# Antibody Fv variants against a Bacillota single-stranded DNA-binding protein

A phenylalanine on a β-strand marked the site on the target, a single-stranded DNA-binding protein from Bacillota. It lay among aliphatic side chains, with several glutamates nearby.

Target sequence: MENNHVELKGTLTRNIEVSKSQKGNSFTKFTLKCLRDDQGTRFDYVGCIAFSEIAEELEKVGTSNTKFKIIGNLQTSSYKKDDQKIYSMNVVVESFELSNE

Starting Fv: VH: QVQLVQSGAEVKKPGASVKVSCKAFGYTLTDPSLHWVRQAPGQGLEWVGWILPQIGTTKYAQKFQGRVTMTRDTSISTAYMELSRLRSDDTAVYYCARLRRGYGYSYFDVWGQGTMVTVSS VL: DIQMTQSPSSVSASVGDRVTIACRASQDISDFLNWYQQRPGKAPQLLIYAADNLGSGVPSRFSGSGSGTDFTLTINSLQPEDFATYYCQQNSERPLTFGGGTKLEIK

Predicted complex (target, then binder):
């Protein structure tokens, strides 16, 4: 695998909804609720984004509380607001599968 | 290091089928979508379709619908494209290619070496 | 389907020349336009993505521009290894489609 690889298991916090960007590309941003420790008491809420056919496939199966294994990579995006550059970081989803954990 | 290695050239008669393999090395086949693109001799590139190897979902260009089947065996990191009811105008080099996606981009970053399929009587 | 039209279909040029290749989409594809280089007997390779971004390891003599429907690939100071066929490709919608290609030949 290349030098930027993420593998997560977690649950959706809401239904997957696909949107169109201003450029017309399909995308979906969602949060994956990931268990932080083995005791089941702490969670990380990891931002994820999917594009094009990946987003469309996620929408077909992704409802609140659906469990997924997500494979992807970390990417940042930025935009300017009031002359300041604002960064966000998300897992860009490359593939996924339903998880029965 | 990252490679897609395809099966060897094939010669077929009209009406037959061909199955081309594409084995991934240096990465996990299940990560990105895998596409098939063909190129007739002396011609341009034509998209055939794609597969999401992890879940097996496929989509084919309309012109190939009903004649092409894309599958995979993730245990051996190999994808397949089968084209049936071959015609002489199916003579082409068939490529598999990995599609990478991110913020504001989507492109084929790794291509197989190509498999020549010749259909002649 | 989105049709991609390249021009010219071929061009003859000398080492050191500047070459410009055009690509037009049949509908607005924003900047979802890639350029690939294909040397004889080889698979295509990424050159430019998202209209104007160089692919990894691509020399700076290559550049892309355009948005919407009209796109341009420019090669400054042509080198011997640049004699190849160049394809534009849209990734705005499926089916993914390619331009007809521009063959760059040595004069």
């Amino acid at each position: 695998m290349e030098n930027n690889h993420v593998e997560l298991k977690g649950t959706l916090t809401r239904n997957i909804e696909v949107s169109k960007s201003q450029k017309g590309n399909s995308f979906t941003k969602f949060t994956l609720k990931c268990l932080r420790d083995d005791q089941g008491t702490r969670f990380d809420y990891v931002g994820c984004i999917a594009f094009s056919e990946i987003a469309e496939e996620l929408e077909k199966v992704g409802t609140s509380n659906t469990k997924f294994k997500i494979i992807g990579n970390l990417q940042t995006s930025s935009y300017k607001k009031d002359d300041q550059k604002i960064y966000s970081m998300n897992v860009v989803v490359e593939s996924f599968e339903l998880s029965n954990e | 290091q990252v490679q897609l290695v395809q099966s060897g050239a094939e010669v077929k008669k009209p009406g037959a089928s061909v199955k081309v393999s594409c084995k991934a090395f240096g990465y996990t086949l299940t990560d990105p979508s895998l596409h098939w693109v063909r190129q007739a001799p002396g011609q341009g590139l034509e998209w055939v379709g794609w597969i999401l190897p992890q879940i097996g979902t496929t989509k084919y260009a309309q012109k190939f619908q009903g004649r092409v089947t894309m599958t995979r065996d993730t245990s051996i990191s190999t994808a397949y494209m089968e084209l049936s009811r071959l015609r002489s105008d199916d003579t082409a080099v068939y490529y598999c290619a990995r599609l990478r996606r991110g913020y504001g981009y989507s492109y084929f970053d790794v291509w197989g070496q190509g498999t020549m399929v010749t259909v002649s009587s | 389907d989105i049709q991609m039209t390249q021009s010219p279909s071929s061009v003859s040029a000398s080492v050191g020349d500047r070459v410009t290749i055009a690509c037009r989409a049949s509908q607005d594809i924003s900047d979802f336009l890639n350029w690939y280089q294909q040397r004889p007997g080889k698979a295509p390779q990424l050159l430019i993505y998202a209209a104007d971004n160089l692919g990894s390891g691509v020399p700076s003599r290559f550049s892309g521009s355009g948005s919407g429907t009209d796109f341009t690939l420019t090669i400054n100071s042509l080198q011997p290894e640049d004699f190849a066929t160049y394809y534009c490709q849209q990734n705005s919608e499926r089916p993914l489609t390619f331009g007809g290609g521009t063959k760059l030949e040595i004069k």

All structures and outcomes were computed rather than measured, with effects on binding inferred from the modelled interfaces. Residues were numbered sequentially along each chain, not by an antibody scheme. Each trial was built on and compared with the working design, the best variant up to that point.

## 1. Light R94H

Light Arg94, in CDR-L3, rested against target Glu53 and formed salt bridges with it and with Glu56. Histidine left predicted binding about the same. It kept no steady target contact, and heavy Asp31 lost its packing against target Ile71, so the salt bridges appeared dispensable here. Arginine was retained.

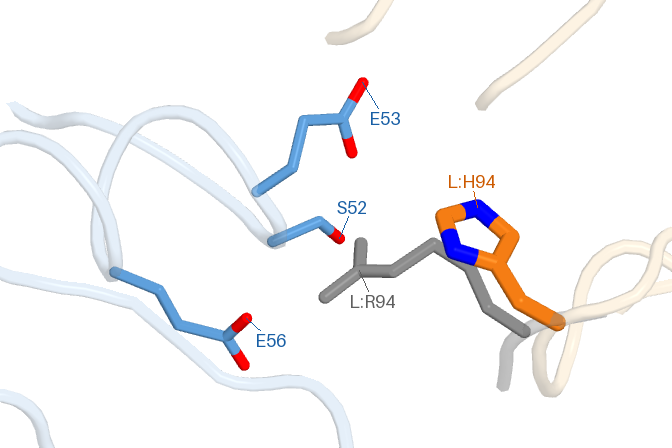
Light R94H, with the old side chain in gray, the new one in orange, and target Ser52, Glu53 and Glu56 in blue. The close-ups each come from a single predicted structure, whose polar contacts are dashed; the description keeps to bonds found in a majority of the models.

## 2. Heavy Q54Y and Y103H

Heavy Gln54, in CDR-H2, touched and hydrogen-bonded to target Glu97. Heavy Tyr103, in CDR-H3, lay across target Ile49, Phe51, Gln75, Thr76, Ser77 and Val92, hydrogen-bonding to Asn90 and, through its backbone, to Gln75. The variant was predicted to bind worse and could not be placed reliably. Histidine may have covered the hydrophobic patch poorly, but neither mutation was tested alone.

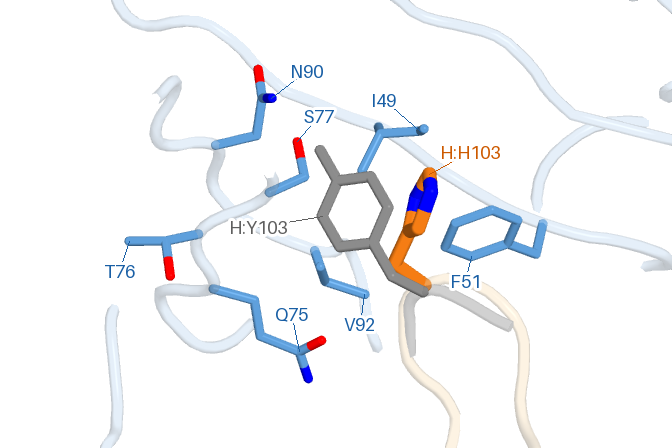
Heavy Y103H with target Ile49, Phe51, Gln75, Asn90 and Val92.

## 3. Light S30G and R94M

Light Ser30, in CDR-L1, touched target Lys23, while light Arg94 paired with target Glu53 and Glu56. The predicted effect was negative, and no dependable binding mode emerged. Since histidine had been tolerated at light position 94, lost salt bridges seemed an insufficient explanation. A loop loosened by glycine or a nonpolar methionine beside acids may have contributed.

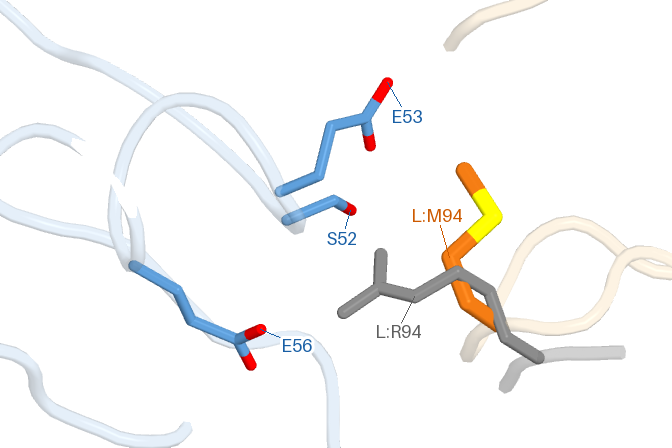
Light R94M with target Ser52, Glu53 and Glu56.

## 4. Heavy S33H and Y103K

Heavy Ser33, in CDR-H1, grazed target Glu53, and heavy Tyr103 covered the patch around target Phe51. This pair was predicted to bind worse, with its position on the target uncertain. As in trial 2, losing tyrosine was a plausible cause, since charged lysine is poorly suited to a nonpolar surface, although heavy His33 could also have mattered.

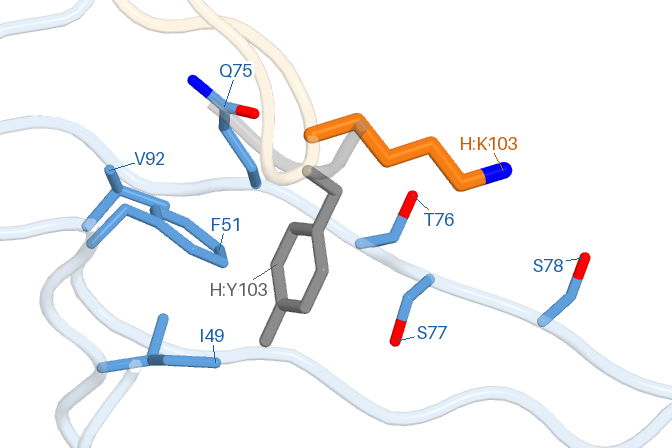
Heavy Y103K, laid onto the earlier design's pose, with target Ile49, Phe51, Gln75 and Val92.

## 5. Heavy P32H

Heavy Pro32, in CDR-H1, made only glancing contact with target Glu94. With histidine, the Fv was predicted to bind far better and became the working design.

Heavy His32 packed against target Glu94, which also gained a hydrogen bond from the backbone of heavy Arg101 and no longer lay close to the like charge of heavy Asp31. Heavy Leu52 gained contact with target Ser95 and Phe96, while light Arg94 lost its bridge to target Glu56. Replacing proline probably let the loop settle while giving the glutamate a polar neighbour.

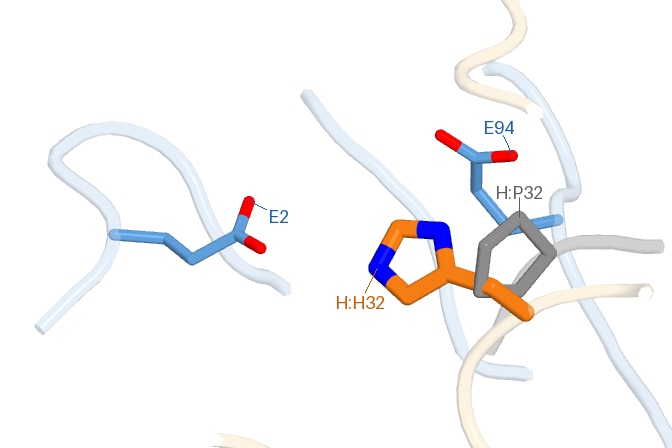
Heavy P32H with target Glu2 and Glu94.

## 6. Heavy L99Y and G102S

In CDR-H3, heavy Leu99 brushed target Glu94, and heavy Gly102 skimmed target Phe51, Gln75 and Val92. Together the mutations had a negative predicted effect. Heavy Tyr99 scarcely reached the target. Heavy Ser102 hydrogen-bonded to target Gln75 as heavy Tyr105 lost its own bond there, and heavy Arg100 gained a salt bridge to target Glu2. These exchanges did not clearly explain the decline; added bulk may have strained the loop.

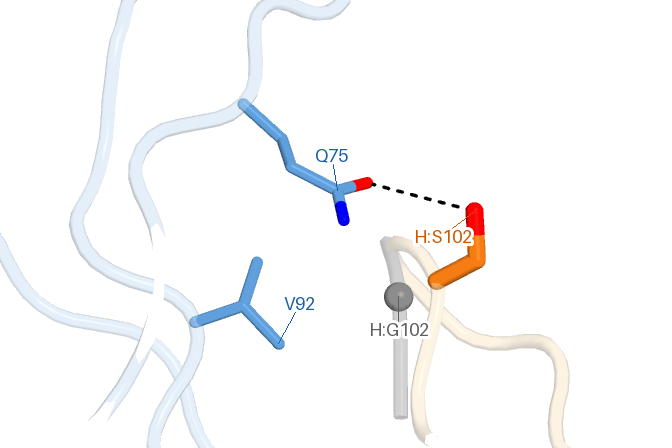
Heavy G102S with target Gln75 and Val92.

## 7. Light F32Q

Light Phe32, in CDR-L1, leaned on target Lys23 and Asn25. The predicted effect was neutral, and the mutation was not kept. Glutamine only grazed those residues, while heavy Arg100 gained a salt bridge to target Glu2. An aromatic ring seemed unnecessary at this position.

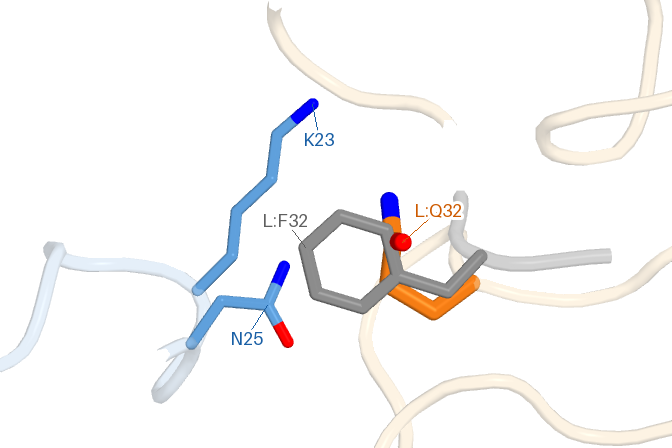
Light F32Q with target Lys23 and Asn25.

## 8. Light N91D

Light Asn91, in CDR-L3, had no persistent contact with the target. Predicted binding hardly moved, so the working design stood. Aspartate likewise stayed out of contact, which probably explained the small effect, although heavy His32 lost its packing against target Glu94.

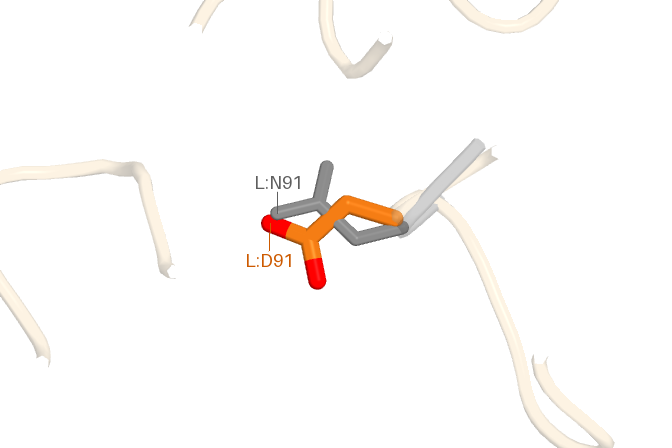
Light N91D, with no target residue close enough to be drawn.

## 9. Heavy R101H and light S30W

Heavy Arg101, in CDR-H3, formed a salt bridge with target Glu53, lay against Glu53, Ile54 and Glu94, and hydrogen-bonded through its backbone to Asn73 and Glu94. Light Ser30 touched target Lys23. The variant was predicted to bind about as well and was set aside.

Heavy His101 packed against target Phe51, Ile54 and Glu94, with hydrogen bonds to Gln75 and Glu94, while light Trp30 still met target Lys23. Heavy Leu52 shifted from target Ser95 and Phe96 to Glu57. The new contacts may have offset the lost salt bridge.

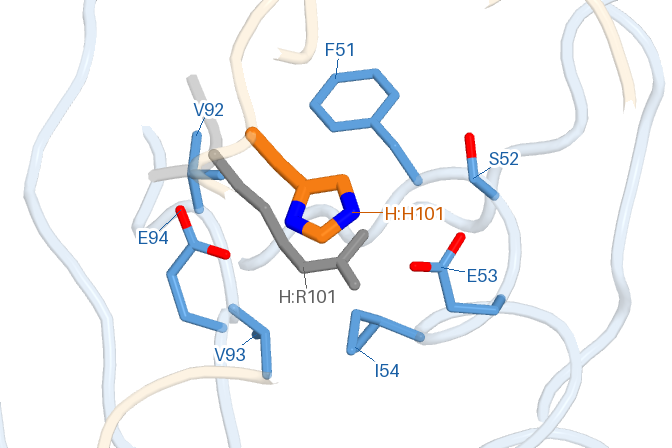
Heavy R101H with target Phe51, Glu53, Ile54 and Glu94.

## 10. Heavy R100K

Heavy Arg100, in CDR-H3, lay just within reach of target Glu2, Asn73 and Glu94. Lysine made no appreciable predicted difference and was not adopted. It brushed only target Glu94, and exchanging loosely engaged cations presumably disturbed little.

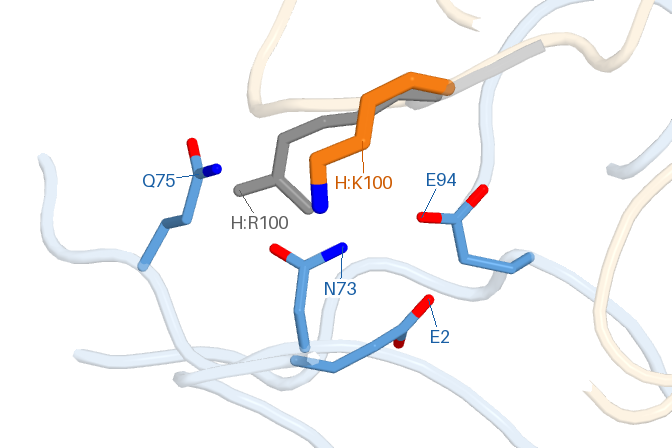
Heavy R100K with target Glu2, Asn73, Gln75 and Glu94.

## 11. Heavy Q54M and Y105P

Heavy Gln54 packed against and hydrogen-bonded to target Glu97, and heavy Tyr105, in CDR-H3, did the same with target Gln75. The predicted effect was strongly negative, leaving no trustworthy pose. Neither new side chain could donate a hydrogen bond, and proline may have distorted the loop carrying heavy Tyr103, but the contributions could not be separated.

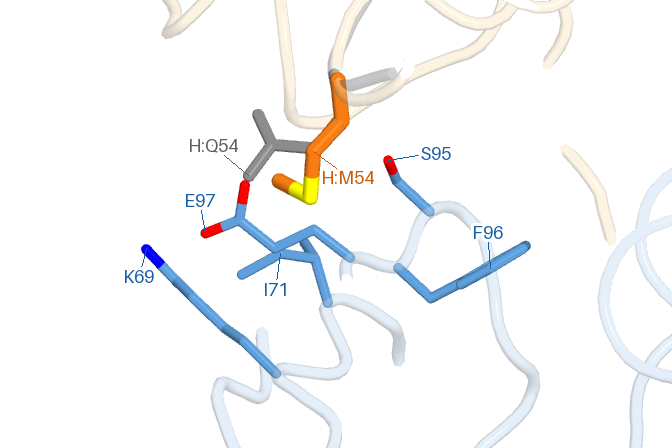
Heavy Q54M with target Lys69, Ser95, Phe96 and Glu97.

## 12. Light F32L and N91D

Light Phe32 contacted target Lys23 and Asn25, whereas light Asn91 had no steady target partner. The double mutant was predicted to bind better, and both mutations were carried forward.

Light Leu32 packed against target Lys23, light Asp91 remained out of contact, and the backbone of heavy Gly104 gained a hydrogen bond to target Asn25. Leucine may have made room near that asparagine while preserving the packing that glutamine had weakened in trial 7. Because N91D alone had been neutral, the gain appeared to need F32L, either by itself or in combination.

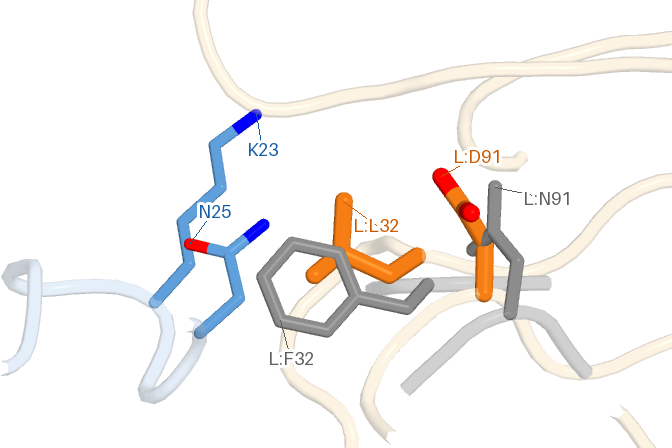
Light F32L and N91D with target Lys23 and Asn25.

## 13. Heavy L52N and Q54Y

In CDR-H2, heavy Leu52 sat against target Ile54, Ser95 and Phe96, and heavy Gln54 engaged target Glu97. The resulting Fv was predicted to bind worse. Heavy Tyr54 hydrogen-bonded to target Lys69 and Glu97 and touched Phe96, but heavy Asn52 made only marginal contact. Packing was also lost between heavy Ile55 and target Glu97, and between heavy Tyr103 and target Gln75. Reduced nonpolar contact may have outweighed the new bonds, though tyrosine's bulk could also have interfered.

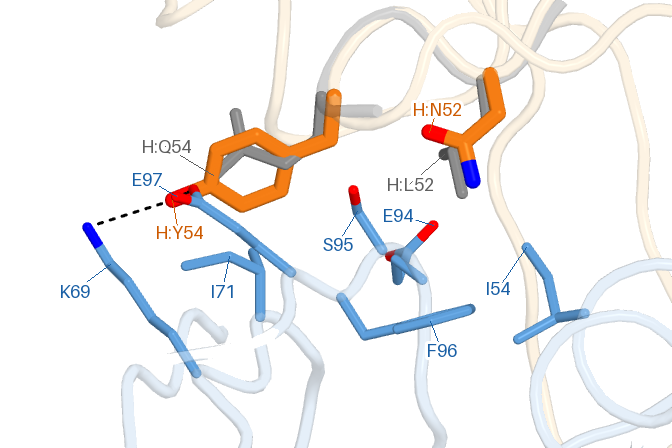
Heavy L52N and Q54Y with target Ile54, Lys69, Ser95, Phe96 and Glu97.

## 14. Heavy S33L and Q54S

Heavy Ser33 now grazed target Glu94, and heavy Gln54 still bonded to target Glu97. The predicted effect was positive, and this variant became the working design.

Heavy Leu33 packed against target Glu53 and Ile54 on the helix, while heavy Ser54 hydrogen-bonded to target Ser95 and the backbone of Phe96. Heavy Lys59 lost a salt bridge to target Glu56, and heavy Thr57 and Tyr103 lost packing against target Glu57 and Gln75, respectively. Leucine plausibly filled a gap while the short serine fitted close to the strand, but neither could be credited alone.

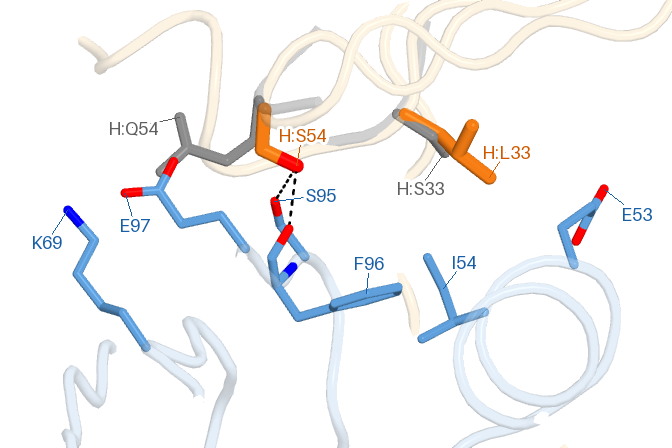
Heavy S33L and Q54S with target Glu53, Ile54, Ser95, Phe96 and Glu97.

## 15. Heavy R100F and light R94K

Heavy Arg100 by now touched target Met1 and formed a salt bridge with Glu94, while light Arg94 paired with target Glu53. Predicted binding was essentially unchanged, and neither mutation was kept. Heavy Phe100 met target Asn73, and light Lys94 preserved the bridge to target Glu53. Heavy Tyr103 regained packing against target Gln75, perhaps balancing contacts lost by heavy Thr57 and Arg101.

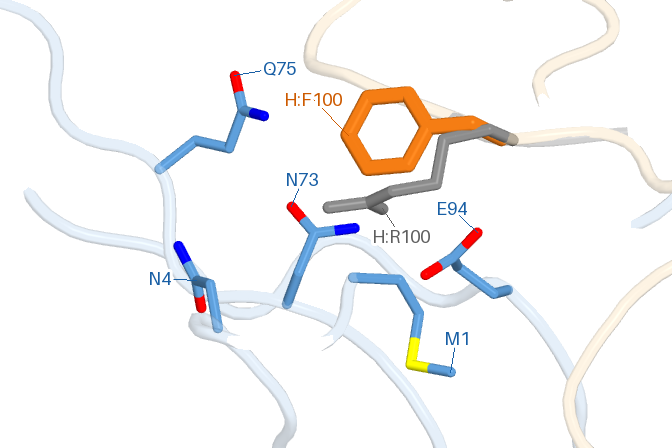
Heavy R100F with target Met1, Asn73, Gln75 and Glu94.

## 16. Heavy G26S and D31P

In CDR-H1, heavy Gly26 skimmed target Glu2, and heavy Asp31 hydrogen-bonded to target His5 and rested on Ile71. The pair had a negative predicted effect. Heavy Ser26 held no steady contact, heavy Pro31 only brushed target Ile71, Glu94 and Ser95, and heavy Ser54 lost its bond to target Ser95. Losing the aspartate's contacts was a likely cause, although either mutation could have reshaped the loop.

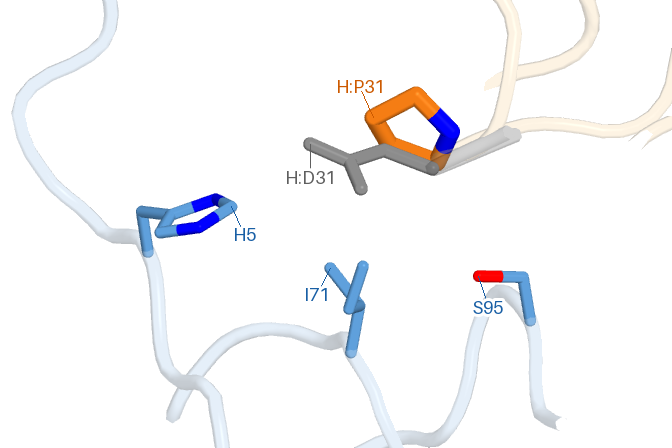
Heavy D31P with target His5, Ile71 and Ser95.

## 17. Heavy R100Y

Heavy Arg100 lay against target Met1 and paired with Glu94. The tyrosine variant was predicted to bind about equally well, so arginine stayed. Heavy Tyr100 still touched target Met1 and hydrogen-bonded to Gln75. Heavy Tyr103 regained packing against that glutamine, while heavy Thr57 lost its bond to target Glu57. Together with the lysine and phenylalanine variants, this suggested a permissive position.

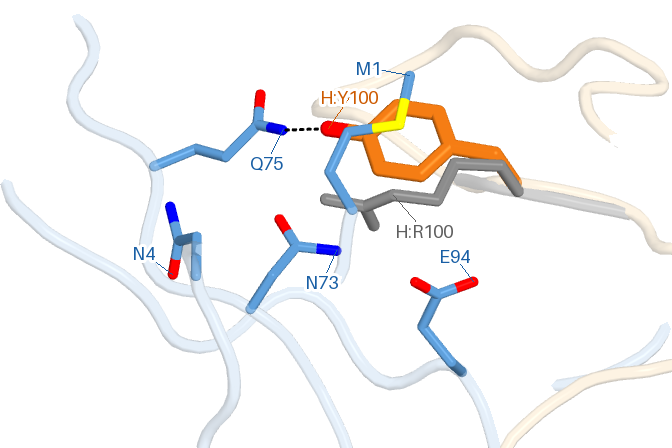
Heavy R100Y with target Met1, Asn73, Gln75 and Glu94.

## 18. Heavy G102H and light L32N

Heavy Gly102 lightly touched target Phe51, Gln75 and Val92, and light Leu32 rested on target Lys23. With both replaced, the Fv was predicted to bind worse. Heavy His102 hydrogen-bonded to target Gln75, but heavy Arg101 lost its bond to the target Phe51 backbone and its packing against target Ile54. Light Asn32 only grazed target Lys23 and Asn25. Crowding in CDR-H3, weaker light-chain packing, or both may have been responsible.

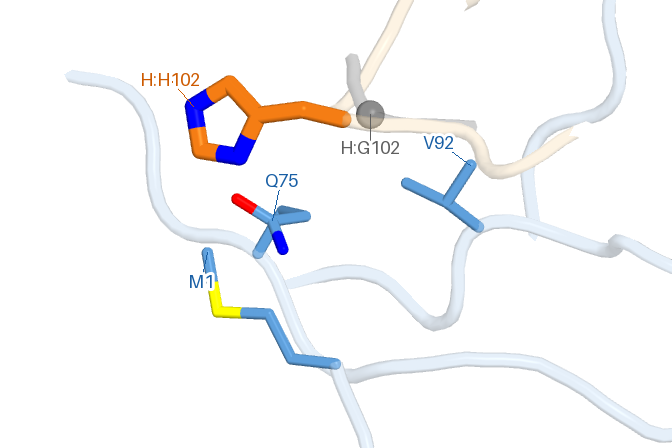
Heavy G102H with target Met1, Gln75 and Val92.

## The final design and the target's preferences

The best variant was that of trial 14, which carried heavy P32H, S33L and Q54S with light F32L and N91D. Its interface was modelled with confidence, and it was predicted to bind far better than the starting Fv.

Final Fv: VH: QVQLVQSGAEVKKPGASVKVSCKAFGYTLTDHLLHWVRQAPGQGLEWVGWILPSIGTTKYAQKFQGRVTMTRDTSISTAYMELSRLRSDDTAVYYCARLRRGYGYSYFDVWGQGTMVTVSS VL: DIQMTQSPSSVSASVGDRVTIACRASQDISDLLNWYQQRPGKAPQLLIYAADNLGSGVPSRFSGSGSGTDFTLTINSLQPEDFATYYCQQDSERPLTFGGGTKLEIK

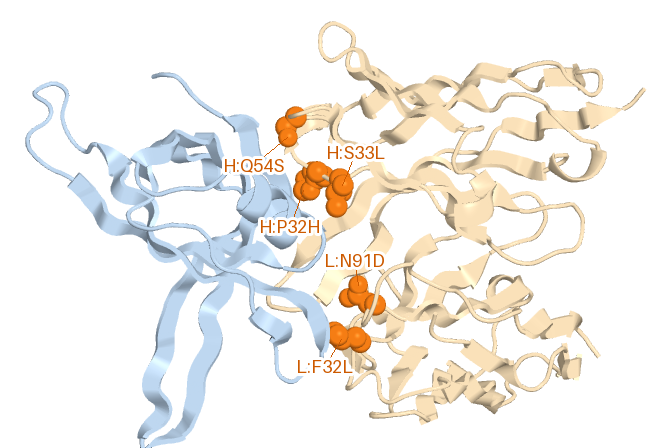
The whole final complex, with the target in pale blue, the binder in pale orange, and the side chains that differ from the start as orange spheres.

The predictions favored an interface carried mainly by the heavy chain, with hydrophobic packing bordered by polar contacts. Heavy Tyr103 covered target Ile49, Phe51 and Val92, while leucines at heavy 33 and 52 met target Ile54. Histidine at heavy 32, beside target Glu94, gave the clearest predicted gain from a single mutation. The favored combination also placed a small hydroxyl side chain at heavy 54 against target Ser95 and Phe96, aspartate at heavy 31 by target His5, and leucine at light 32 against target Lys23.

Arginines at heavy 100, heavy 101 and light 94 complemented the target's glutamates, yet each was replaced in at least one variant without predicted loss. The predictions disfavored variants with histidine or lysine at heavy 103, a polar residue at heavy 52, a side chain in place of heavy Gly102, or proline at heavy 31 or 105, although each of these cautions rested on paired mutations.